The binder covers a patch of helices and loops on a CheY-like response regulator receiver domain from Desulfatibacillum. Hydrophobic side chains lie across this surface, bordered by acidic residues and by a loop carrying glycine, arginine and isoleucine. The 65-residue minibinder meets it mainly with its second and third helices.

Target sequence: MDMPEILIIDDEKEICTIFKMTLERAGYSVRAAQDGDEGIRLLKEKPVDLLIVDIIMPDKDGIETIVETRKNSPHVKIMAVSGGGRISSNEYLRMAKTLGANVTLEKPVTRDVLLSTVKELLG

Starting binder: MTPLERLKEMSREFDEGDGDPNEVFNEVLKYFAATQQDVPDEDWEEAKRVFFSLTDRIIRRIRAQ

In silico complex, binder last:
């Protein structure tokens, strides 16, 4: 089966559960990790088409996951998700570009925005 | 110490090269996430500039390893 493979890295288990359920119902194969060490291990086990990662609250390996992904798998799409606050979407995009991300979304992310953004990234 | 002053201190400490860049990056991200709402409005633009300049430099050092 050639289902697109999505990996979610977010230390909030509820976010991982909601995103995974939403994306699986839409036909994607989804794995989730709650820290960067687990995320790196999962990336090595199976190719990933899209990485969804929380940029504000990574563990110490979360940033290495983004950098390693971009270095070793330059075609992987990266969606960065961040908590709301005083930083605007444009400012997060600047940081996300430094990390190698293709798009940044602000939490809370609705189901429709998640699905449409993933569809745009994966085609 | 204000959030801006702390961010500048973190920037100086990183430039002096004492810490693991992965650990410093995580500390800076957690600190800014926790304190951004407390940054006085007059400091906000400078605090953002310091934060993004610092994170950019840390990422470049991680990638150079």
């Amino acid at each position: 089966m050639d289902m697109p493979e999505i990996l979610i890295i977010d230390d909030e288990k509820e976010i991982c559960t909601i995103f995974k359920m939403t994306l699986e119902r839409a036909g994607y194969s989804v794995r989730a990790a709650q820290d960067g060490d687990e995320g790196i291990r999962l990336l090595k086990e199976k190719p990933v088409d899209l990485l969804i990662v929380d940029i504000i609250m990574p563990d110490k390996d979360g940033i290495e996951t983004i950098v390693e992904t971009r270095k070793n798998s330059p075609h992987v799409k990266i969606m960065a998700v961040s908590g709301g606050g005083r930083i605007s979407s444009n400012e997060y995009l600047r940081m996300a570009k430094t990390l190698g991300a293709n798009v940044t979304l602000e939490k809370p992310v609705t189901r429709d925005v998640l699905l449409s953004t993933v569809k745009e990234l994966l085609g | 110490m204000t959030p801006l002053e702390r961010l500048k201190e973190m920037s100086r400490e990183f430039d002096e090269g004492d810490g693991d860049p992965n650990e410093v990056f995580n500390e800076v991200l957690k600190y800014f996430a926790a304190t951004q709402q407390d940054v006085p409005d007059e400091d906000w633009e400078e605090a953002k500039r310091v934060f993004f300049s610092l994170t950019d430099r840390i990422i470049r050092r991680i990638r150079a390893q």

Every structure and every effect on binding here comes from computer prediction, with nothing measured. All swaps are in the binder, and each candidate is built on and compared with the working design, the best one so far.

## Candidate 1

Q: What happens when helix 2 takes Asn22 to Leu, Gln36 to Glu and Gln37 to Tyr?

A: The modelled interaction gets stronger, and this becomes the working design. Leu22 gives up a hydrogen bond to target Glu64 but lies against both it and Val67. Glu36 keeps the hydrogen bonds with target Arg86 and adds one to the Ile87 backbone. Tyr37 gains a bond to the Arg86 backbone, and both new residues touch target Gly85. A fuller grip on this loop may help, though the swaps share the credit.

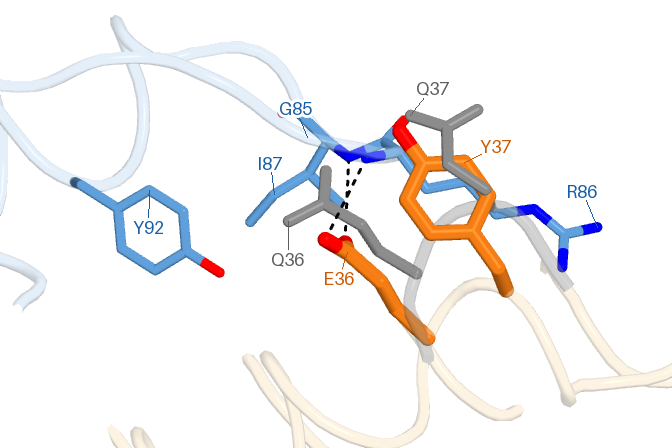
Gln36 to Glu and Gln37 to Tyr beside target Gly85, Arg86 and Ile87, with old side chains gray, new ones orange and target residues blue. Dashes in these pictures mark polar contacts in a single prediction; a bond that most other predictions lack is treated as absent in the text.

## Candidate 2

Q: What comes of Glu23 to Pro and Phe32 to Val, both in helix 2?

A: The pair is predicted to be highly advantageous and is carried forward. Position 23 has no lasting contact with the target before or after. Phe32 rests on target Ile87, whereas Val32 only grazes Ile87 and Tyr92, and binder Phe51 now reaches Ile87. The smaller side chain may make room for that ring, but the contacts hardly explain so large a gain.

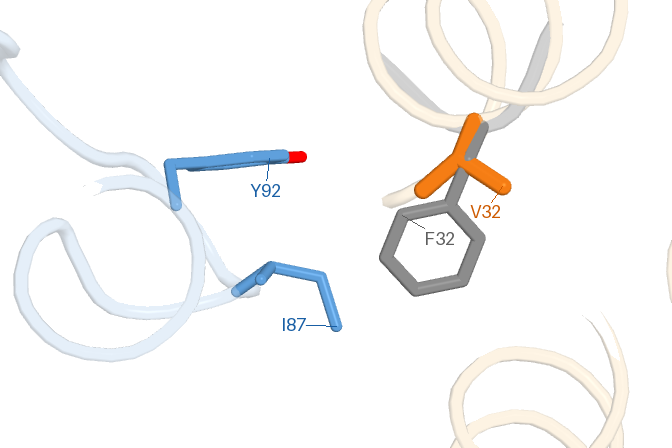
Phe32 to Val beside target Ile87 and Tyr92.

## Candidate 3

Q: How do Phe25 to Leu and Val32 to Ala fare alongside Phe52 to Trp in helix 3?

A: The modelled interaction gets much weaker. Leu25 keeps target Ile63 but loses Met95, while Ala32 remains as marginal as valine. Trp52 leaves target Ile87 and Glu91 for Arg94. Poorer coverage of hydrophobic surface is a plausible cause.

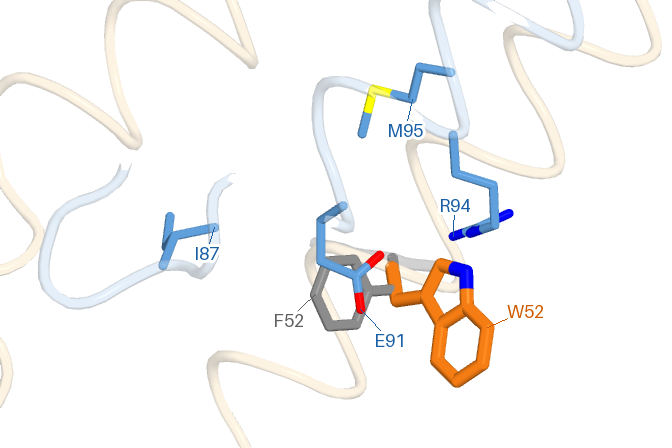
Phe52 to Trp among target Ile87, Glu91, Arg94 and Met95.

## Candidate 4

Q: What about Leu22 to Tyr, with Trp44 to Glu and Phe52 to Tyr in helix 3?

A: These swaps are predicted to be severely damaging. Trp44 covers target Arg86 and Ile87, where Glu44 offers only a salt bridge to Arg86. Tyr22 loses target Val67, Tyr52 loses Ile87, and binder Glu36 and Tyr37 each drop a hydrogen bond with Arg86. The new charge pair apparently cannot make up for the looser hold on the loop.

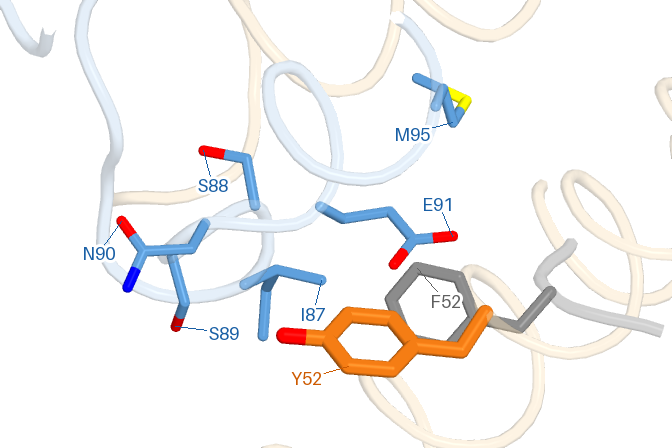
Phe52 to Tyr near target Ile87, Glu91 and Met95.

## Candidate 5

Q: Suppose the swaps are Phe25 to Ile and Trp44 to Gln?

A: The modelled interaction gets weaker. Both positions keep their target partners: Ile63 and Met95 for Ile25, Arg86 and Ile87 for Gln44. However, binder Glu36 loses some of its hold on Arg86, and Tyr37 leaves target Gly85. The large rings may support their neighbors in a way that smaller side chains do not.

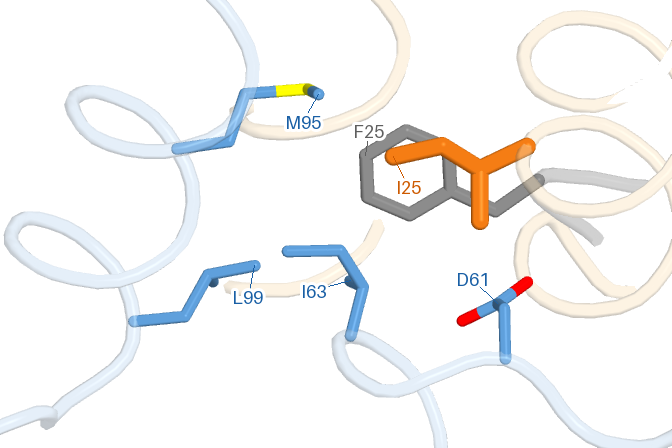
Phe25 to Ile beside target Ile63, Met95 and Leu99.

## Candidate 6

Q: What follows from Leu29 to Pro and Glu36 to Thr in helix 2?

A: The combination is predicted to be very damaging. No reliable bound arrangement emerges, so new contacts cannot be read. In the working design, Leu29 sits against target Ile56, Ile63 and Tyr92 while Glu36 holds the loop. Proline lacks a backbone amide hydrogen and may disrupt the middle of the helix, whereas binder Pro23 lies near its start, where proline fits more easily.

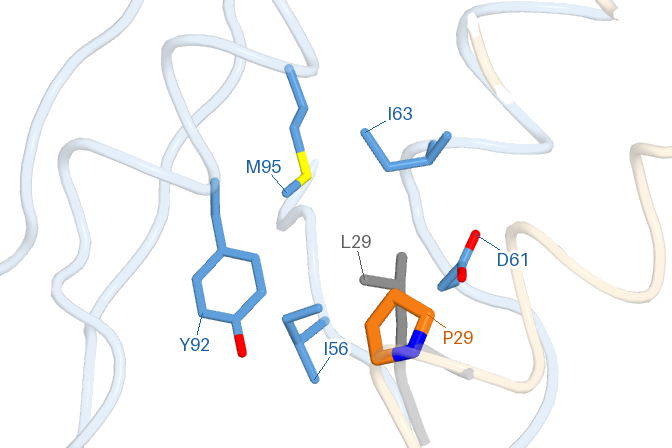
Leu29 to Pro, laid onto the earlier design's pose, near target Ile56, Ile63 and Tyr92.

## Candidate 7

Q: What is the effect of Lys30 to Arg in helix 2 and Lys48 to Arg in helix 3?

A: The pair is predicted to be tolerated, with no clear change, and the working design stays. Arg30 repeats lysine's hydrogen bonds to the backbone of target Pro58 and Asp59 and also leans on Pro58. Arg48 keeps only a trace of lysine's contact with target Ile87. Charge is preserved, and the small differences may cancel.

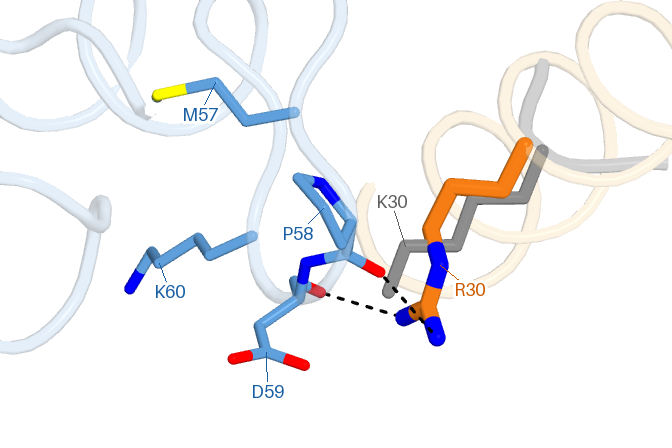
Lys30 to Arg beside target Met57, Pro58, Asp59 and Lys60.

## Candidate 8

Q: And Leu22 to Ala with Lys30 to Met?

A: The modelled interaction is about the same, and neither swap is kept. Ala22 still touches target Glu64 but loses Val67. Met30 trades lysine's hydrogen bonds for nonpolar contact with target Met57 and Pro58, and binder Phe25 gains target Leu99. The lost contacts seem either modest in value or replaceable.

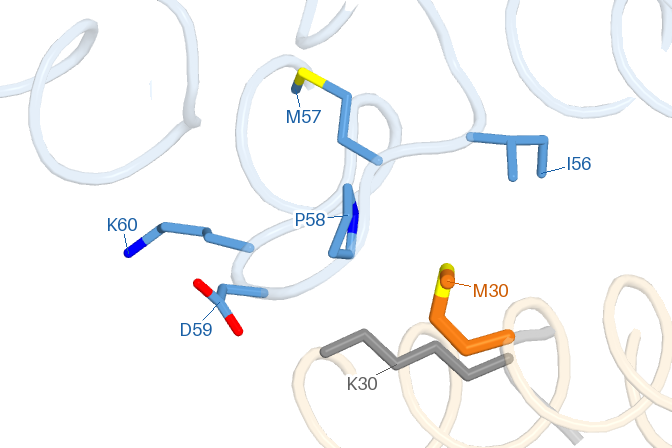
Lys30 to Met near target Met57, Pro58 and Asp59.

## Candidate 9

Q: How does the design respond to Leu29 to Phe, Glu36 to Asn and Tyr37 to Ala?

A: Its modelled interaction gets far weaker. Phe29 adds target Asp61 and Met95 to leucine's partners. At the target loop, though, Asn36 retains only its main-chain hydrogen bond to Arg86, and Ala37 scarcely reaches that residue. The loop losses may dominate, or the bulkier ring may shift the binder, whose Ile62 leaves target Val67 and Leu99.

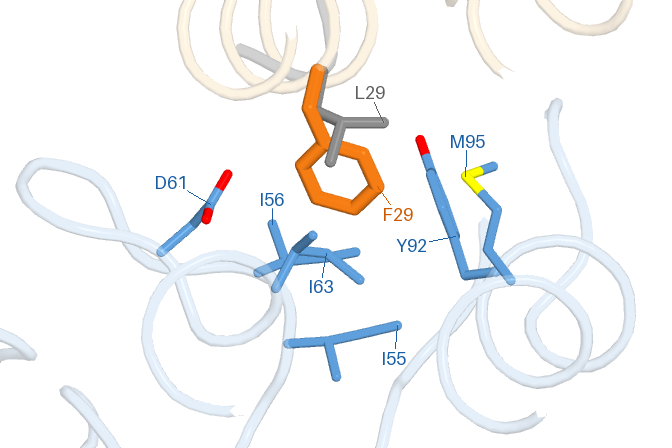
Leu29 to Phe among target Ile56, Asp61, Ile63, Tyr92 and Met95.

## Candidate 10

Q: What do Glu36 to Leu and Phe52 to Val do together?

A: They are predicted to be strongly damaging, and the binder's placement becomes uncertain. Leucine's side chain cannot make glutamate's hydrogen bonds to the target loop, and valine may be too short to replace Phe52 against target Ile87 and Glu91. Both explanations rest on chemistry alone.

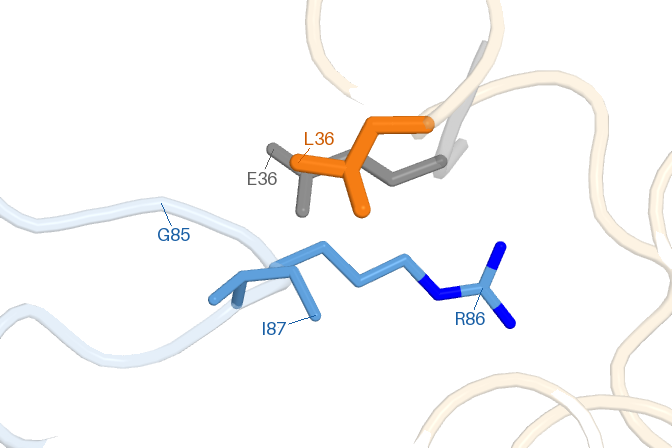
Glu36 to Leu beside target Gly85, Arg86 and Ile87.

## Candidate 11

Q: Where do Asn26 to Gly, Lys30 to Arg and Phe52 to Leu lead?

A: The set is predicted to be advantageous and joins the working design. In helix 2, Gly26 largely gives up asparagine's contact with target Asp61. Arg30 now forms salt bridges with target Asp61 and Glu64, lies along Pro58 and Asp59, and keeps the hydrogen bond to the Asp59 backbone. Leu52 retains target Glu91 but loses Ile87. Arg30 makes no such bridges in candidate 7, so glycine, one helical turn away, may clear its path to the acids.

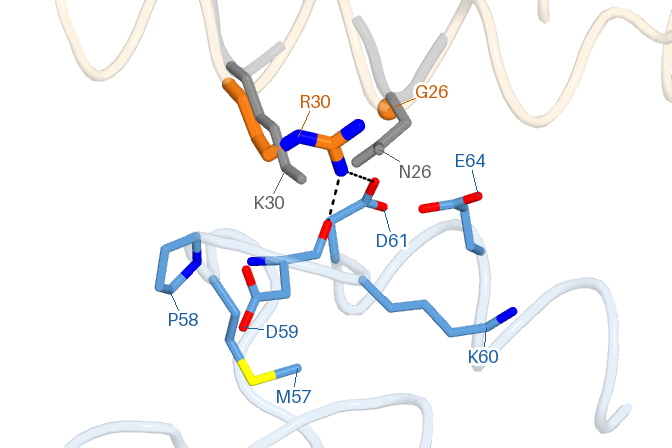
Lys30 to Arg and Asn26 to Gly near target Pro58, Asp59, Asp61 and Glu64.

## Candidate 12

Q: What happens with Tyr37 to Phe and, near the end of helix 3, Arg63 to Leu?

A: The modelled interaction gets much weaker. Lacking the hydroxyl, Phe37 loses the hydrogen bond to the backbone of target Arg86 and shifts to Ile87. Leu63 touches target Leu99 but forfeits arginine's bond to the Thr98 backbone. Both swaps remove a polar link, which nonpolar contact seems unable to replace.

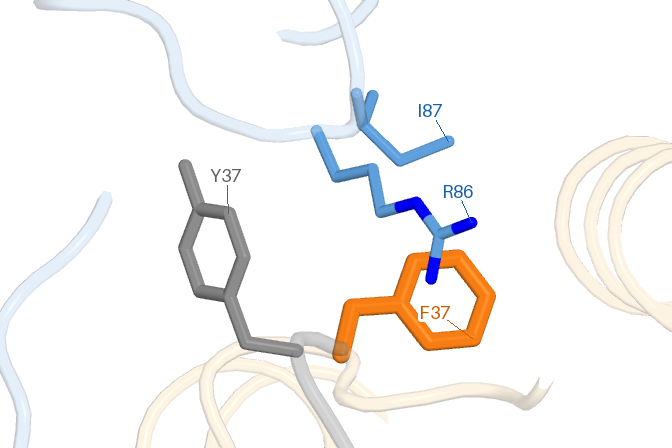
Tyr37 to Phe beside target Arg86 and Ile87, with the old binder laid onto the new pose.

## Candidate 13

Q: How about Leu22 to His and Tyr37 to Lys?

A: This pair is predicted to be damaging. His22 keeps target Val67 but loses Glu64. Lys37 merely brushes target Arg86, without tyrosine's hydrogen bond or its contact with Gly85. A flexible, positive side chain is probably a poor partner for an arginine-bearing loop.

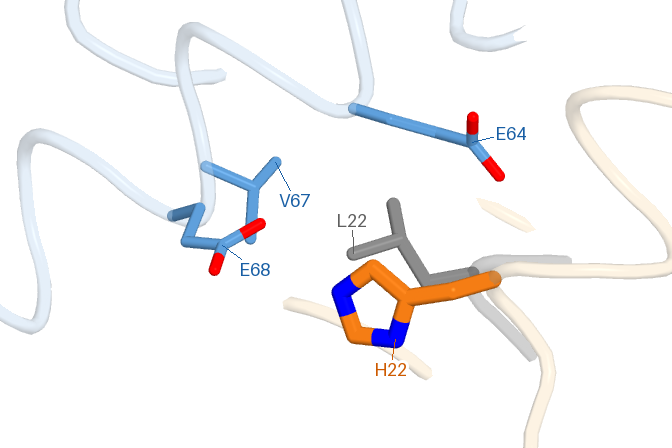
Leu22 to His near target Glu64, Val67 and Glu68.

## Candidate 14

Q: What results from Phe25 to Tyr, Gly26 to Lys and Tyr37 to Phe?

A: The modelled interaction gets far weaker. Tyr25 keeps target Ile63 but loses Met95 and Leu99, perhaps because its hydroxyl suits that greasy surface poorly. Lys26, like glycine, hardly meets the target, and binder Arg30 loses part of its grip on target Pro58 and Asp59. Phe37 stays against target Gly85 and Arg86 but lacks the hydrogen bond.

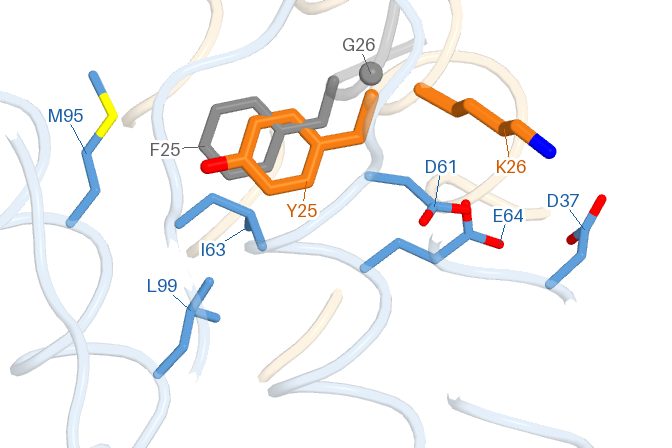
Phe25 to Tyr and Gly26 to Lys among target Asp61, Ile63, Glu64, Met95 and Leu99.

## Candidate 15

Q: What if helix 2 takes Ala33 to Arg and Tyr37 to Leu, and helix 3 takes Asp56 to Asn?

A: The trio is predicted to be heavily damaging. Where alanine only skims target Ile56, Arg33 bonds to its backbone and forms a salt bridge with target Asp11. But Leu37 moves onto target Ile87, bonding to Arg86 through its own main chain, and binder Glu36 loses its hydrogen bonds with Arg86. Asn56 reduces a salt bridge with target Arg94 to a hydrogen bond. These losses appear to outweigh the gains.

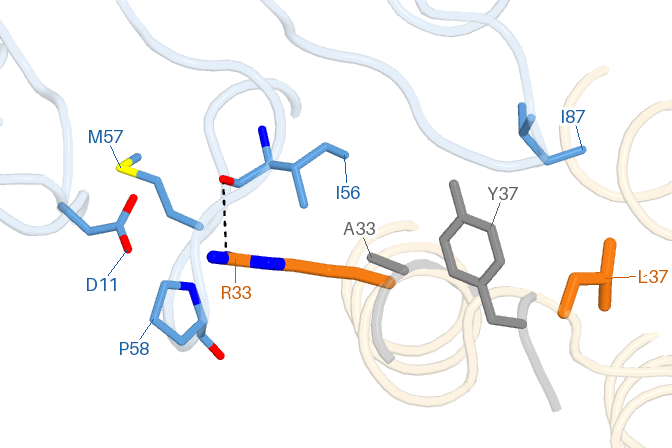
Tyr37 to Leu and Ala33 to Arg near target Asp11, Ile56 and Ile87, with the old binder laid onto the new pose.

## Candidate 16

Q: How do Phe25 to Pro, Glu36 to Lys and Asp41 to Glu play out?

A: They are predicted to be severely damaging, leaving no trustworthy model of the complex. Proline removes the ring that covers target Ile63, Met95 and Leu99. Lys36 reverses a charge beside target Arg86, and Glu41 lengthens that arginine's salt-bridge partner in helix 3. Any of these could contribute.

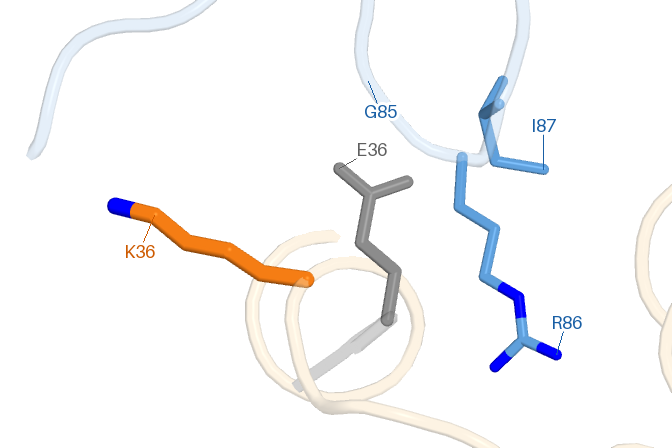
Glu36 to Lys, laid onto the earlier design's pose, beside target Gly85, Arg86 and Ile87.

## Candidate 17

Q: What comes of Leu22 to Asp, Phe51 to Asp and Arg63 to Tyr?

A: The modelled interaction gets much weaker, and the binder cannot be placed with confidence. Asp22 would put an acid beside target Glu64, and Asp51 would bury a charge where the helix 3 ring meets target Ile87, Tyr92 and Met95. Tyr63 replaces the arginine that bonds to target Thr98. Each is a plausible cost.

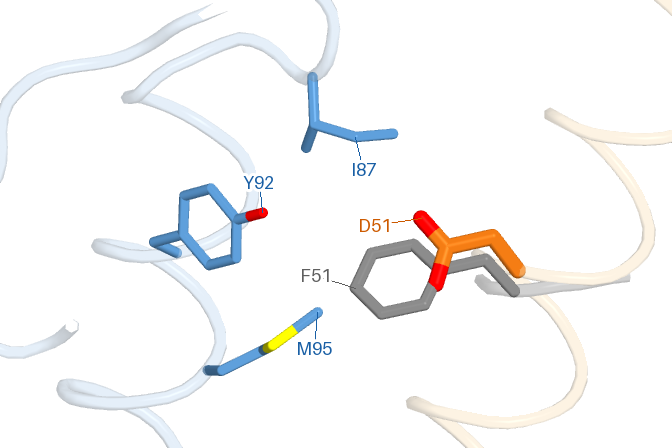
Phe51 to Asp, laid onto the earlier design's pose, among target Ile87, Tyr92 and Met95.

## The design and its target

The best design is candidate 11, which also carries the swaps of candidates 1 and 2. Its modelled interaction is far stronger than that of the starting binder.

Final binder: MTPLERLKEMSREFDEGDGDPLPVFGEVLRYVAATEYDVPDEDWEEAKRVFLSLTDRIIRRIRAQ

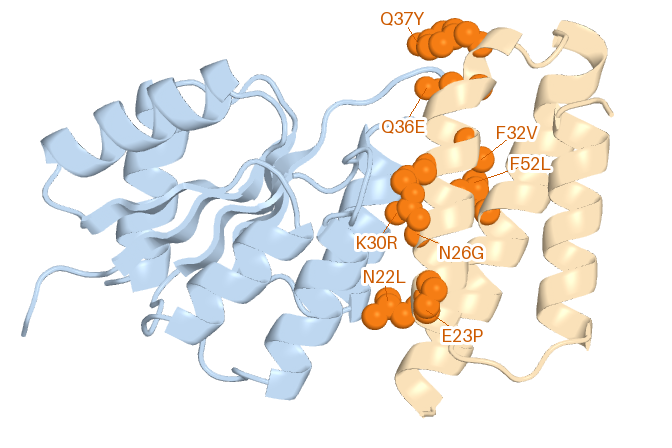
The whole final complex, with the target pale blue, the binder pale orange and side chains that differ from the start as orange spheres.

Because the swaps come in groups, the preferences at single positions are inferences. The predictions favor a hydrophobic center, with binder Phe25, Leu29, Phe51 and Ile59 covering target Ile63, Tyr92, Met95 and Leu99. They also favor a close hold on the target's Gly85 to Ile87 loop, through hydrogen bonds from Glu36 and Tyr37, the broad ring of Trp44 and the charge of Asp41. Every candidate that replaces Glu36, Tyr37, Trp44 or Phe25 fares worse.

Around the rim, the favored design pairs Arg30, accompanied by Gly26, with target Asp61 and Glu64. It also sets Asp56 against target Arg94 and Arg63 against the backbone of target Thr98. Binder Val32 and Pro23 are favored as a pair, while position 22 accepts leucine or alanine and position 52 phenylalanine or leucine.

The predictions argue against proline deeper within helix 2, polar or charged groups in the hydrophobic center, and new contacts gained at the expense of hydrogen bonds to the target's Arg86 loop.